# Designing a minibinder against a Bacteroidota ABC transporter ATPase

The target is an ABC transporter ATPase from Bacteroidota, possibly a single domain of it.

Target sequence: MYVNFNDLNKNSKVWVFQSSPEIPESLLDNISNDSKDFLNQLNSHGNSLKGSFKLIYNHFLVIAVENIENEISGCSIDTITRFIKNLELIYNLSFFDRLIVKYKEHNNIKSTSLHEFKSDCKTKKISDKVTVFNNLVKNIDELENIWETNIQNTWLKRFLDDE

Starting minibinder sequence: SMRELLEDIAFDIYLEVKQSAKTPKELYEKFKKELLREDKLKKYAESKKGAKEIAKIFKNFVKEDQ

Structure prediction before any mutation:
Amino acid sequence: MYVNFNDLNKNSKVWVFQSSPEIPESLLDNISNDSKDFLNQLNSHGNSLKGSFKLIYNHFLVIAVENIENEISGCSIDTITRFIKNLELIYNLSFFDRLIVKYKEHNNIKSTSLHEFKSDCKTKKISDKVTVFNNLVKNIDELENIWETNIQNTWLKRFLDDE
Amino acid sequence: SMRELLEDIAFDIYLEVKQSAKTPKELYEKFKKELLREDKLKKYAESKKGAKEIAKIFKNFVKEDQ
């Protein structure tokens, strides 16, 4: 059941999907409507689940689903993955490309290859304090507090050191 | 190098699949499956040398979690 994002409690589970390329403005309404339709059909063991989504910076689709404490959720990553895979086919976007790194430079979202990102970190073209996106955040509380974060707080910090 | 690319991506994959896997067997199978979806790694990962390194890398990640 689709609800306003702010109506979800902070322990609600999240999945962050970064798009390659940047999501065209012309597709935002279509993706929003598809996300609402997906969430309205979402259930666990025959019971409706409250869920929401966000499109952030035109680079990220966030899916959030209420968490039922101490119970096995019926909403699996497989169900969410099938939905996102359908979006990829319909809109010719990629949400699962690990070879693309996104970072923030002067309030602009930059996308680069993993290879170029690693090289630019070694040559200090990218700051060792650059803002990156921890797409492995687990719930809304983490999304709000540690999703957009210093590279030092992420696995990408491994590219800052000489090896 | 292909080994270097494998190591850089493998930790990200491990962290991702760990969130959803319920058993050690499921964790390893999901880890391998996601690695094979990386087109640049696929041939290396299917080779005898690549398969040995993947297993070694996975075992090391599991040790570090303990």
């Amino acid at each position: 059941m689709y609800v306003n994002f702010n109506d979800l409690n902070k322990n609600s589970k999240v999945w962050v999907f970064q798009s390659s390329p940047e999501i065209p403005e012309s597709l935002l309404d279509n993706i929003s409507n598809d996300s609402k339709d997906f969430l309205n059909q979402l259930n666990s063991h025959g019971n409706s689940l409250k869920g929401s989504f966000k499109l952030i910076y035109n680079h990220f689709l966030v899916i959030a689903v209420e968490n039922i404490e101490n119970e096995i959720s019926g909403c699996s990553i497989d169900t969410i993955t099938r939905f996102i895979k359908n979006l990829e086919l319909i809109y010719n976007l990629s949400f699962f490309d690990r070879l693309i790194v996104k970072y923030k430079e002067h309030n602009n979202i930059k996308s680069t290859s993993l290879h170029e990102f690693k090289s630019d970190c070694k040559t200090k073209k990218i700051s060792d304090k650059v803002t990156v996106f921890n797409n492995l955040v687990k719930n809304i509380d983490e999304l709000e507090n540690i999703w957009e974060t210093n590279i030092q707080n992420t696995w990408l910090k491994r590219f800052l050191d000489d090896e | 190098s292909m080994r270097e690319l494998l190591e850089d991506i493998a930790f990200d994959i491990y962290l991702e699949v760990k969130q959803s896997a319920k058993t050690p067997k499921e964790l390893y199978e999901k880890f391998k499956k996601e690695l094979l979806r990386e087109d640049k790694l696929k041939k290396y990962a299917e080779s005898k040398k690549g398969a040995k390194e993947i297993a070694k890398i996975f075992k090391n990640f599991v040790k570090e979690d303990q």

All structures and binding effects described here are computed, not measured.

## Helix 1 and the neighbouring helices

Problem: Does M2L+D12Y+E34N favour or disfavour predicted binding, relative to the starting design?

Solution: It strongly favours predicted binding and becomes the working design, the best so far and the basis for what follows. In helix 1, binder D12 forms a salt bridge with target R98 and hydrogen-bonds to and packs against target W155, whereas Y12 packs against both and adds target L136. In helix 2, N34 replaces a salt bridge to target R98 with a hydrogen bond. Position 2 makes no lasting contact either way. An aromatic ring plausibly suits this partly hydrophobic patch, but the three mutations share the credit.

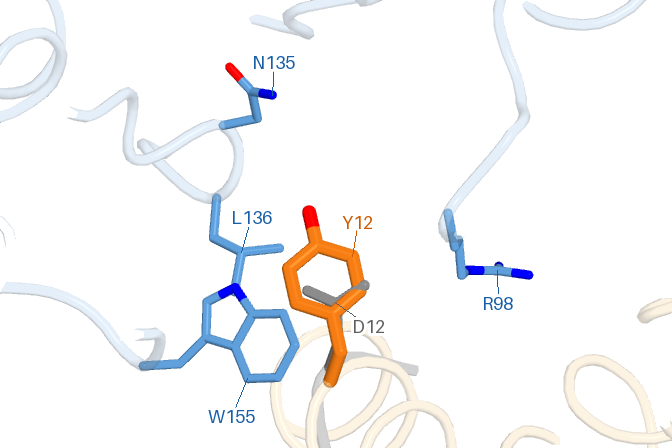
D12Y beside target R98, N135, L136 and W155, with the old side chain gray, the new one orange and target residues blue. In every panel, a dashed line is a polar contact in that particular model; a bond that most other predictions lack is treated as absent in the text.

Problem: Does F11M tend to improve or spoil predicted binding?

Solution: It tends to spoil it in the prediction, so F11 stays. This helix 1 phenylalanine rests against target W155 and R158, while methionine reaches only R158. A flat ring probably fits beside tryptophan and arginine better than a flexible chain does.

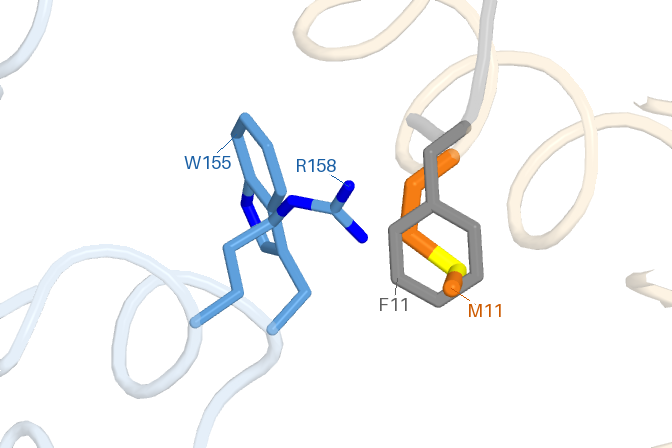
F11M with target W155 and R158.

Problem: True or false: Q19K+S20D would cost the binder some predicted binding.

Solution: False; predicted binding is about the same, and the working design stands. In helix 1, binder Q19 hydrogen-bonds to the backbone of target L136 and packs against L136 and K138. K19 keeps the K138 contact but bonds to the backbone of target V14 and V137 instead. Binder position 20, previously unengaged, gains a salt bridge to target K13. The new contacts bring no net benefit.

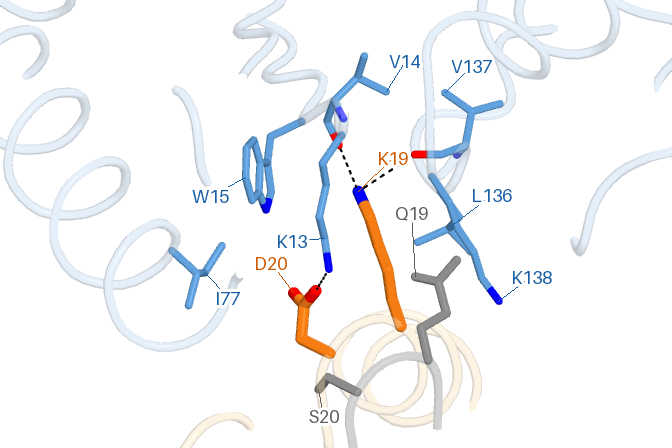
Q19K+S20D among target K13, V14, L136, V137 and K138.

Problem: Only variants that improve predicted binding are worth keeping. Does S20D+E46K qualify?

Solution: It doesn't; predicted binding is essentially flat. Binder D20 only grazes target K13 this time, and position 46, in helix 3, has no lasting contact with either charge. The interface changes little.

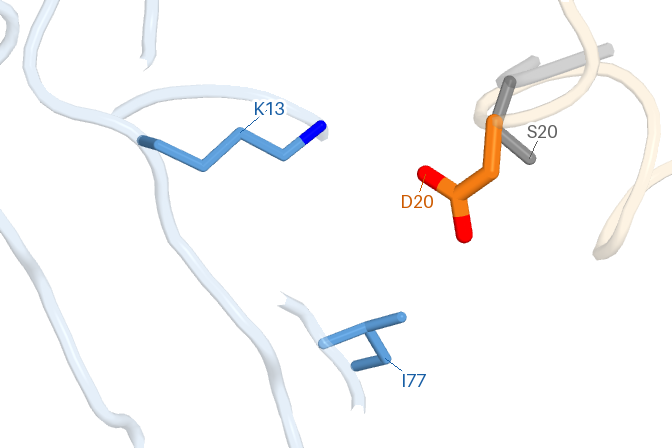
S20D near target K13 and I77.

## The loop between helices 2 and 3, and its surroundings

Problem: How does predicted affinity change with E38S?

Solution: Predicted affinity rises, and this becomes the working design. Binder loop residue E38 gives up a salt bridge with target R98, and S38 hydrogen-bonds to the backbone of target F96. Binder L5 now packs against target L114 and H115, and binder L15 against target L136, while binder F11 and L15 leave target W155 and Y12 leaves target R98. The short serine may let the loop approach the target's backbone and the binder settle differently.

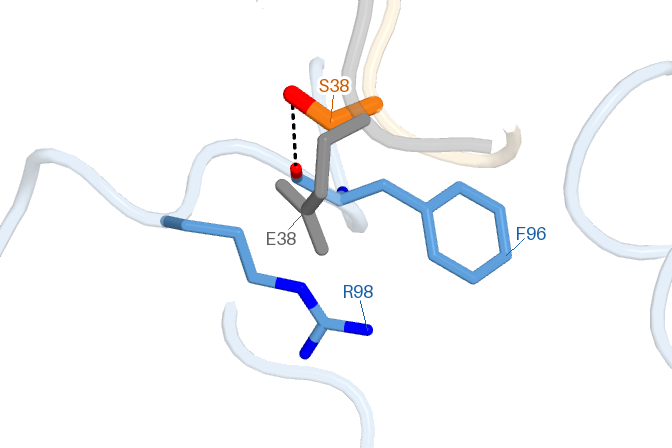
E38S with target F96 and R98, the old binder overlaid on the new pose.

Problem: Is K33R+K40R expected to favour or disfavour binding?

Solution: It disfavours predicted binding and is dropped. Binder K33, in helix 2, forms a salt bridge with target D78, which R33 hardly reaches. In the loop, R40 keeps lysine's salt bridge to target D97 but packs against target L99 instead of D97. The hydrogen bonds from binder N34 and S38 also disappear. Both charges are conserved, so side-chain shape seems to matter too.

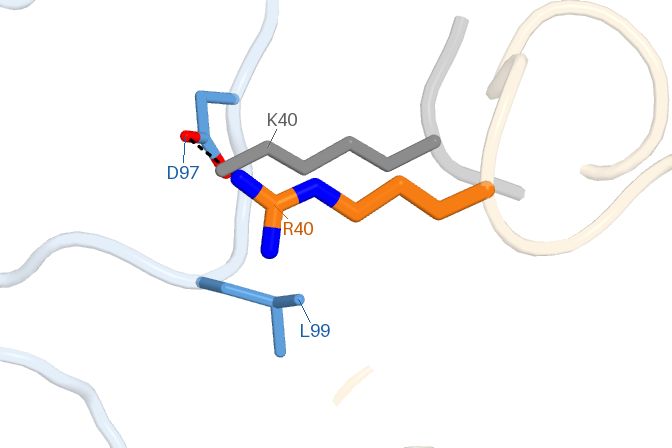
K40R with target D97 and L99.

Problem: Would F11M+R37E+K40R tend to improve or spoil predicted binding?

Solution: It spoils predicted binding badly and is not kept. Binder R37, in helix 2, packs against target T81 and F96 and makes a backbone hydrogen bond with target K85. E37 does none of this, although it removes a positive charge near target R98. Binder M11 still touches target R158, but R40 trades target D97 for L99, and the bridge from binder K33 to target D78 breaks. Any of the three mutations may contribute.

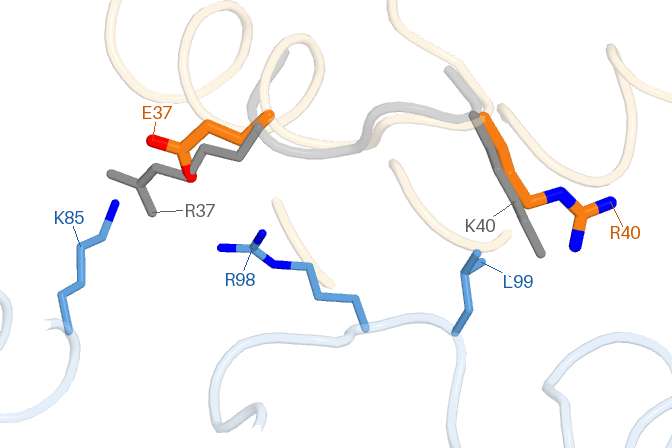
R37E+K40R near target K85, R98 and L99, the old binder overlaid on the new pose.

Problem: True or false: L5F+K40E would reduce predicted binding.

Solution: True; much predicted binding is lost, and the variant is discarded. In helix 1, F5 keeps leucine's contacts with target L114 and H115 and adds L99. Binder E40 loses the salt bridge to target D97 and packs against L99, while binder K33 and N34 lose their polar contacts. Reversing the charge near an aspartate is a likely cause, though L5F may share the blame.

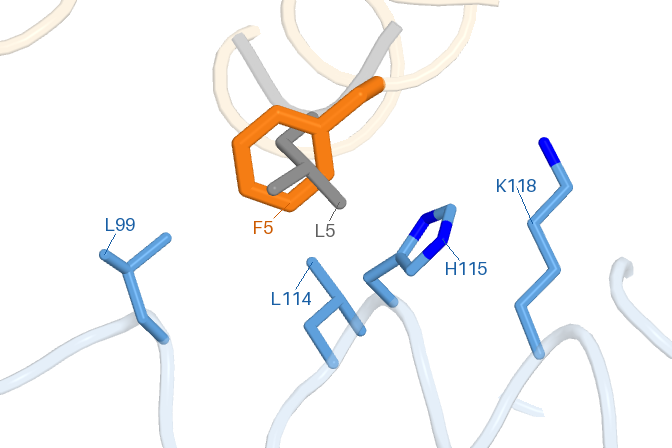
L5F among target L99, L114, H115 and K118.

Problem: Does E16K+K40L qualify as an improvement in predicted binding?

Solution: It doesn't; predicted binding drops steeply. Binder position 16, in helix 1, packs against target L136 with either charge. L40 touches target L99 but cannot pair with D97, and binder R37 loses its hold on target T81, K85 and F96. A hydrophobic contact may be a poor substitute for the salt bridge, although E16K also puts a positive charge in the vicinity of target R98.

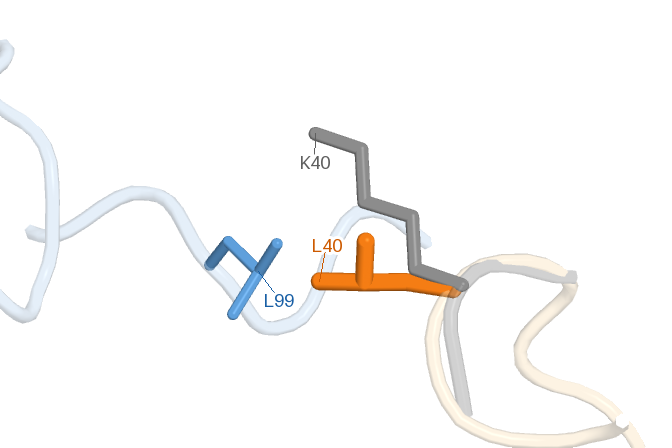
K40L beside target L99, the old binder overlaid on the new pose.

Problem: What happens to predicted affinity with K33I+L41Y?

Solution: Predicted affinity falls sharply, so neither mutation is kept. Binder I33 has no charge to offer target D78 and makes no lasting contact. In helix 3, binder L41 packs against target R98, whereas the larger Y41 only brushes target L99. Binder R37 again loses its contacts. Helix 1 regains packing on target W155 and R98, apparently too little to compensate.

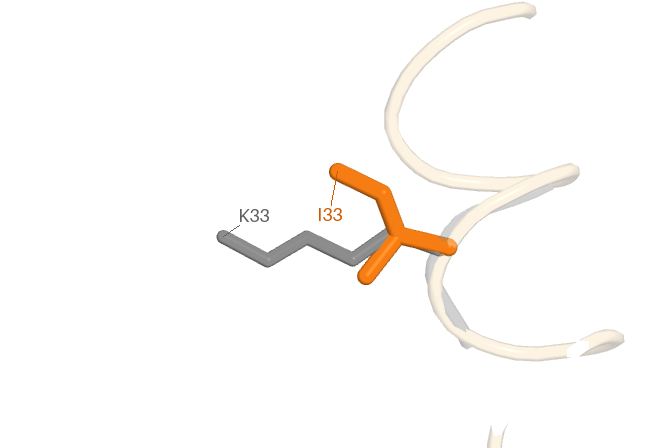
K33I, the old binder overlaid on the new pose, with no target residue near enough to show.

## Along helix 1

Problem: Does L5I+F11K+L41I favour or disfavour predicted binding?

Solution: It strongly disfavours predicted binding and is set aside. Binder I5 only skims target L99 and H115, where leucine packs against L114 and H115, and I41 loses target R98. Binder K11 still touches target R158 but brings a like charge to it. Isoleucine branches nearer the backbone than leucine and may fit these sites less well, though the three effects cannot be separated.

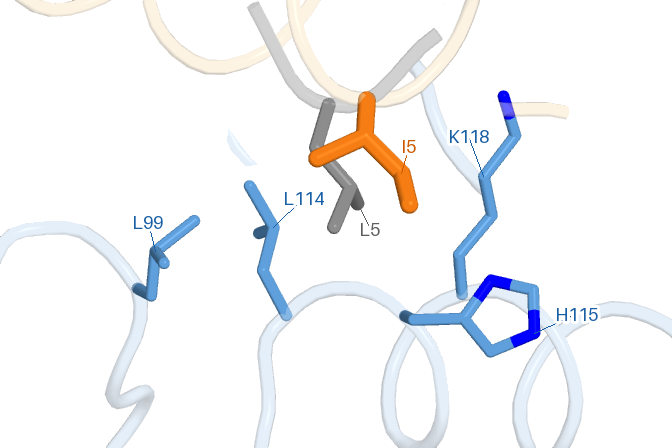
L5I among target L99, L114, H115 and K118.

Problem: Does S20D on its own tend to improve or spoil predicted binding?

Solution: It spoils predicted binding considerably, and the working design is unchanged. Binder D20 forms a salt bridge with target K13, where serine has no partner, and binder Y12 regains target R98. However, binder S38 loses its hydrogen bond to the backbone of target F96. These small shifts do not readily explain so large a fall.

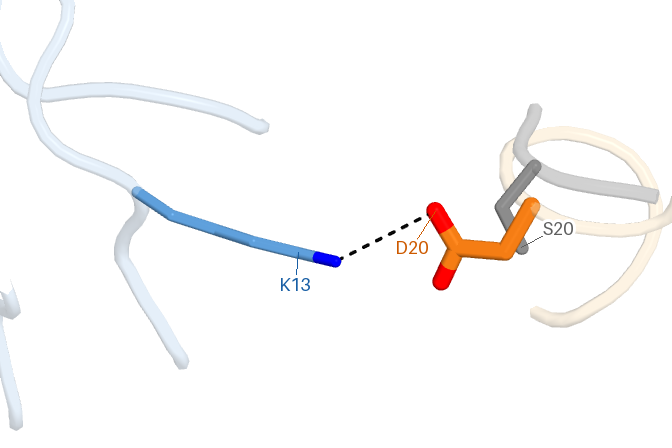
S20D with target K13.

Problem: True or false: L5F+F11W+L15E would cost the binder some predicted binding.

Solution: True; the predicted loss is large, and the variant is dropped. In the working design, binder L5 packs against target L114 and H115, F11 against target R158, and L15 against target L136. The variant cannot be placed reliably on the target, so its contacts are unknown. Two larger rings and a charge at a hydrophobic contact may be more than this helix face can accommodate.

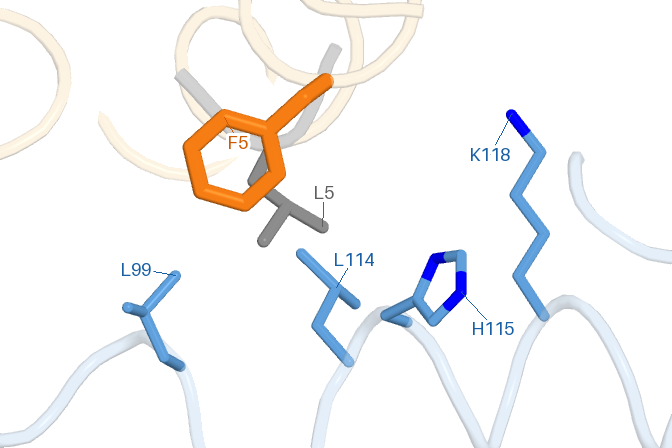
L5F with target L99, L114, H115 and K118.

Problem: If only gains in predicted binding count, does S1G+S20D qualify?

Solution: It qualifies; predicted binding goes up, and this becomes the working design. Binder D20 again pairs with target K13, while position 1, at the N-terminus, has no lasting contact as serine or glycine. S20D alone makes the same bridge and fares much worse, so the bridge cannot simply take the credit. The contacts leave the difference unexplained.

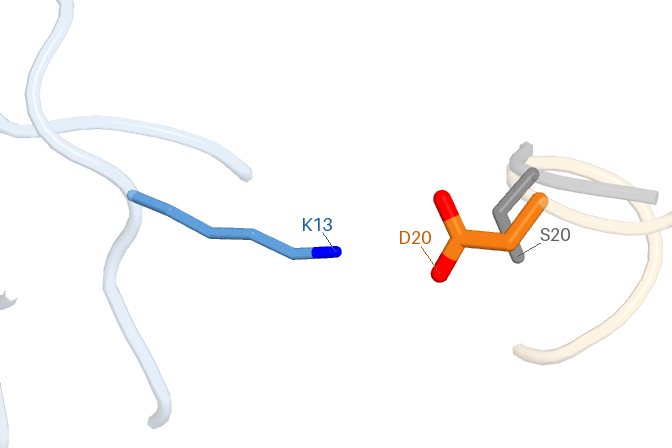
S20D next to target K13.

Problem: What change in predicted affinity results from Q19K?

Solution: Predicted affinity falls a long way, so Q19 stays. Binder K19 keeps glutamine's packing against target K138, adds L136 and hydrogen-bonds to the backbone of target V137. Elsewhere, binder I9 leaves target L114, and binder R37 and S38 lose their backbone hydrogen bonds. Those distant losses may outweigh the local gains. Q19K+S20D is neutral on an earlier working design, so the cost seems to depend on context.

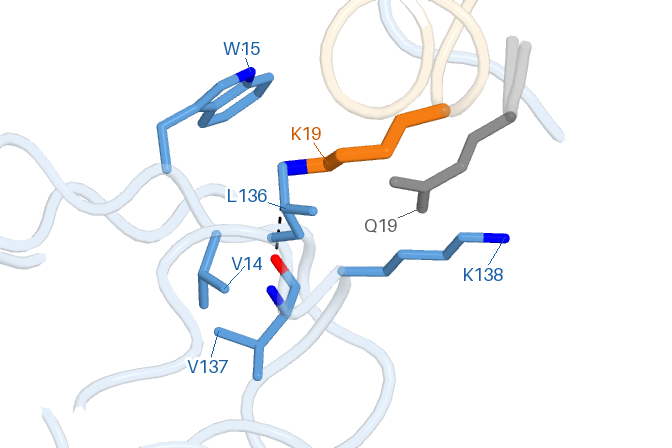
Q19K among target V14, W15, L136, V137 and K138.

Problem: Is Q19K+L36E predicted to favour or disfavour binding?

Solution: It strongly disfavours predicted binding and is not adopted. Binder K19 still packs against target K138 and now hydrogen-bonds to the backbone of target L136. Position 36, in helix 2, has no lasting contact before or after, though binder K40 stops packing against target D97. Q19K is already costly alone on this working design, so the effect of L36E is unclear.

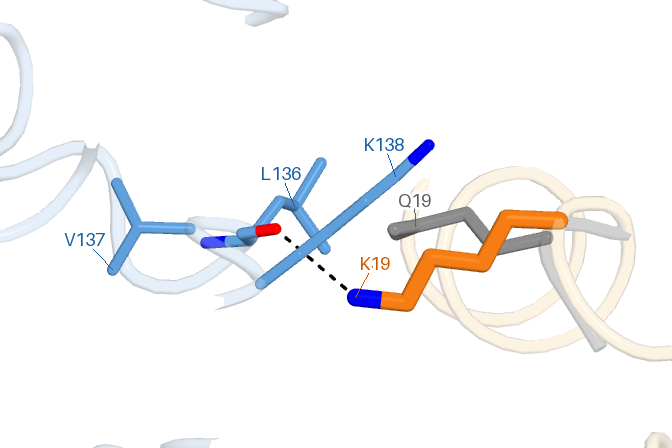
Q19K with target L136, V137 and K138.

## The binder loop facing target D97

Problem: Does K40D tend to improve or spoil predicted binding?

Solution: It spoils predicted binding severely, and K40 stays. The lysine's salt bridge with target D97 gives way to two negative charges close together, with D40 packing against target L99. Binder R37 and S38 also lose their backbone hydrogen bonds, and R37 leaves target F96. Repulsion probably unsettles the loop, and this single mutation supports the case for lysine here.

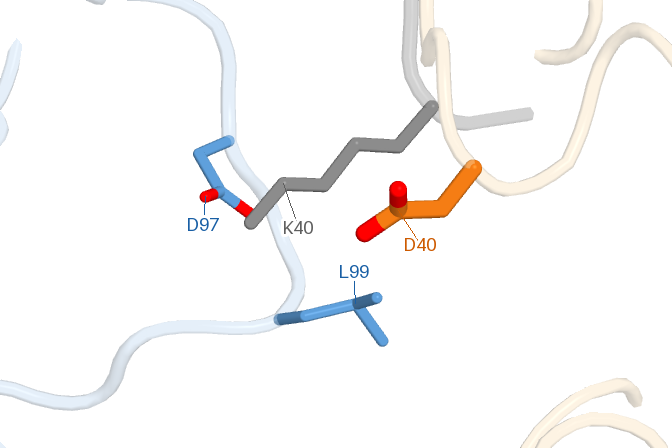
K40D with target D97 and L99.

## What the target wants from a binder

The best design overall carries S1G+M2L+D12Y+S20D+E34N+E38S. It is predicted to bind far better than the starting design, with a confidently modelled interface.

Final sequence: GLRELLEDIAFYIYLEVKQDAKTPKELYEKFKKNLLRSDKLKKYAESKKGAKEIAKIFKNFVKEDQ

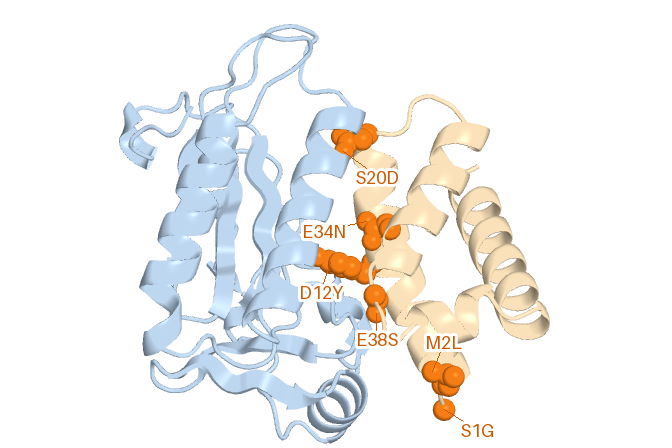
The final complex, with the target pale blue, the binder pale orange and side chains that differ from the start as orange spheres.

On binder helix 1, the predictions favour hydrophobic and aromatic side chains: L5 against target L114 and H115, I9 against target R98, L99 and L114, F11 against target R158, Y12 against target L136 and W155, and L15 against target L136. Acidic residues flank them, with D8 pairing with target K118 and R158, and E16 with target R98. Neutral Q19 is preferred beside target K138. Binder D20 pairs with target K13, but accompanies a gain only alongside S1G.

Around the binder's loop, the predictions favour K33 for target D78, R37 along target T81, K85 and F96, a small S38 for the backbone of target F96, and K40 for target D97. Binder N34 hydrogen-bonds to target R98, L41 packs against it, and D39 pairs with target K85. Many of these preferences rest on combined mutations or modelled contacts alone.

The predictions argue against an acid at binder position 40, methionine at 11, and lysine at 19 in the final design. Variants that replace binder L5, K33, R37 or L41 also fare worse, even with similar side chains, though always alongside other mutations. Extra salt bridges are no guarantee of a predicted gain, especially when the loop's backbone hydrogen bonds are lost.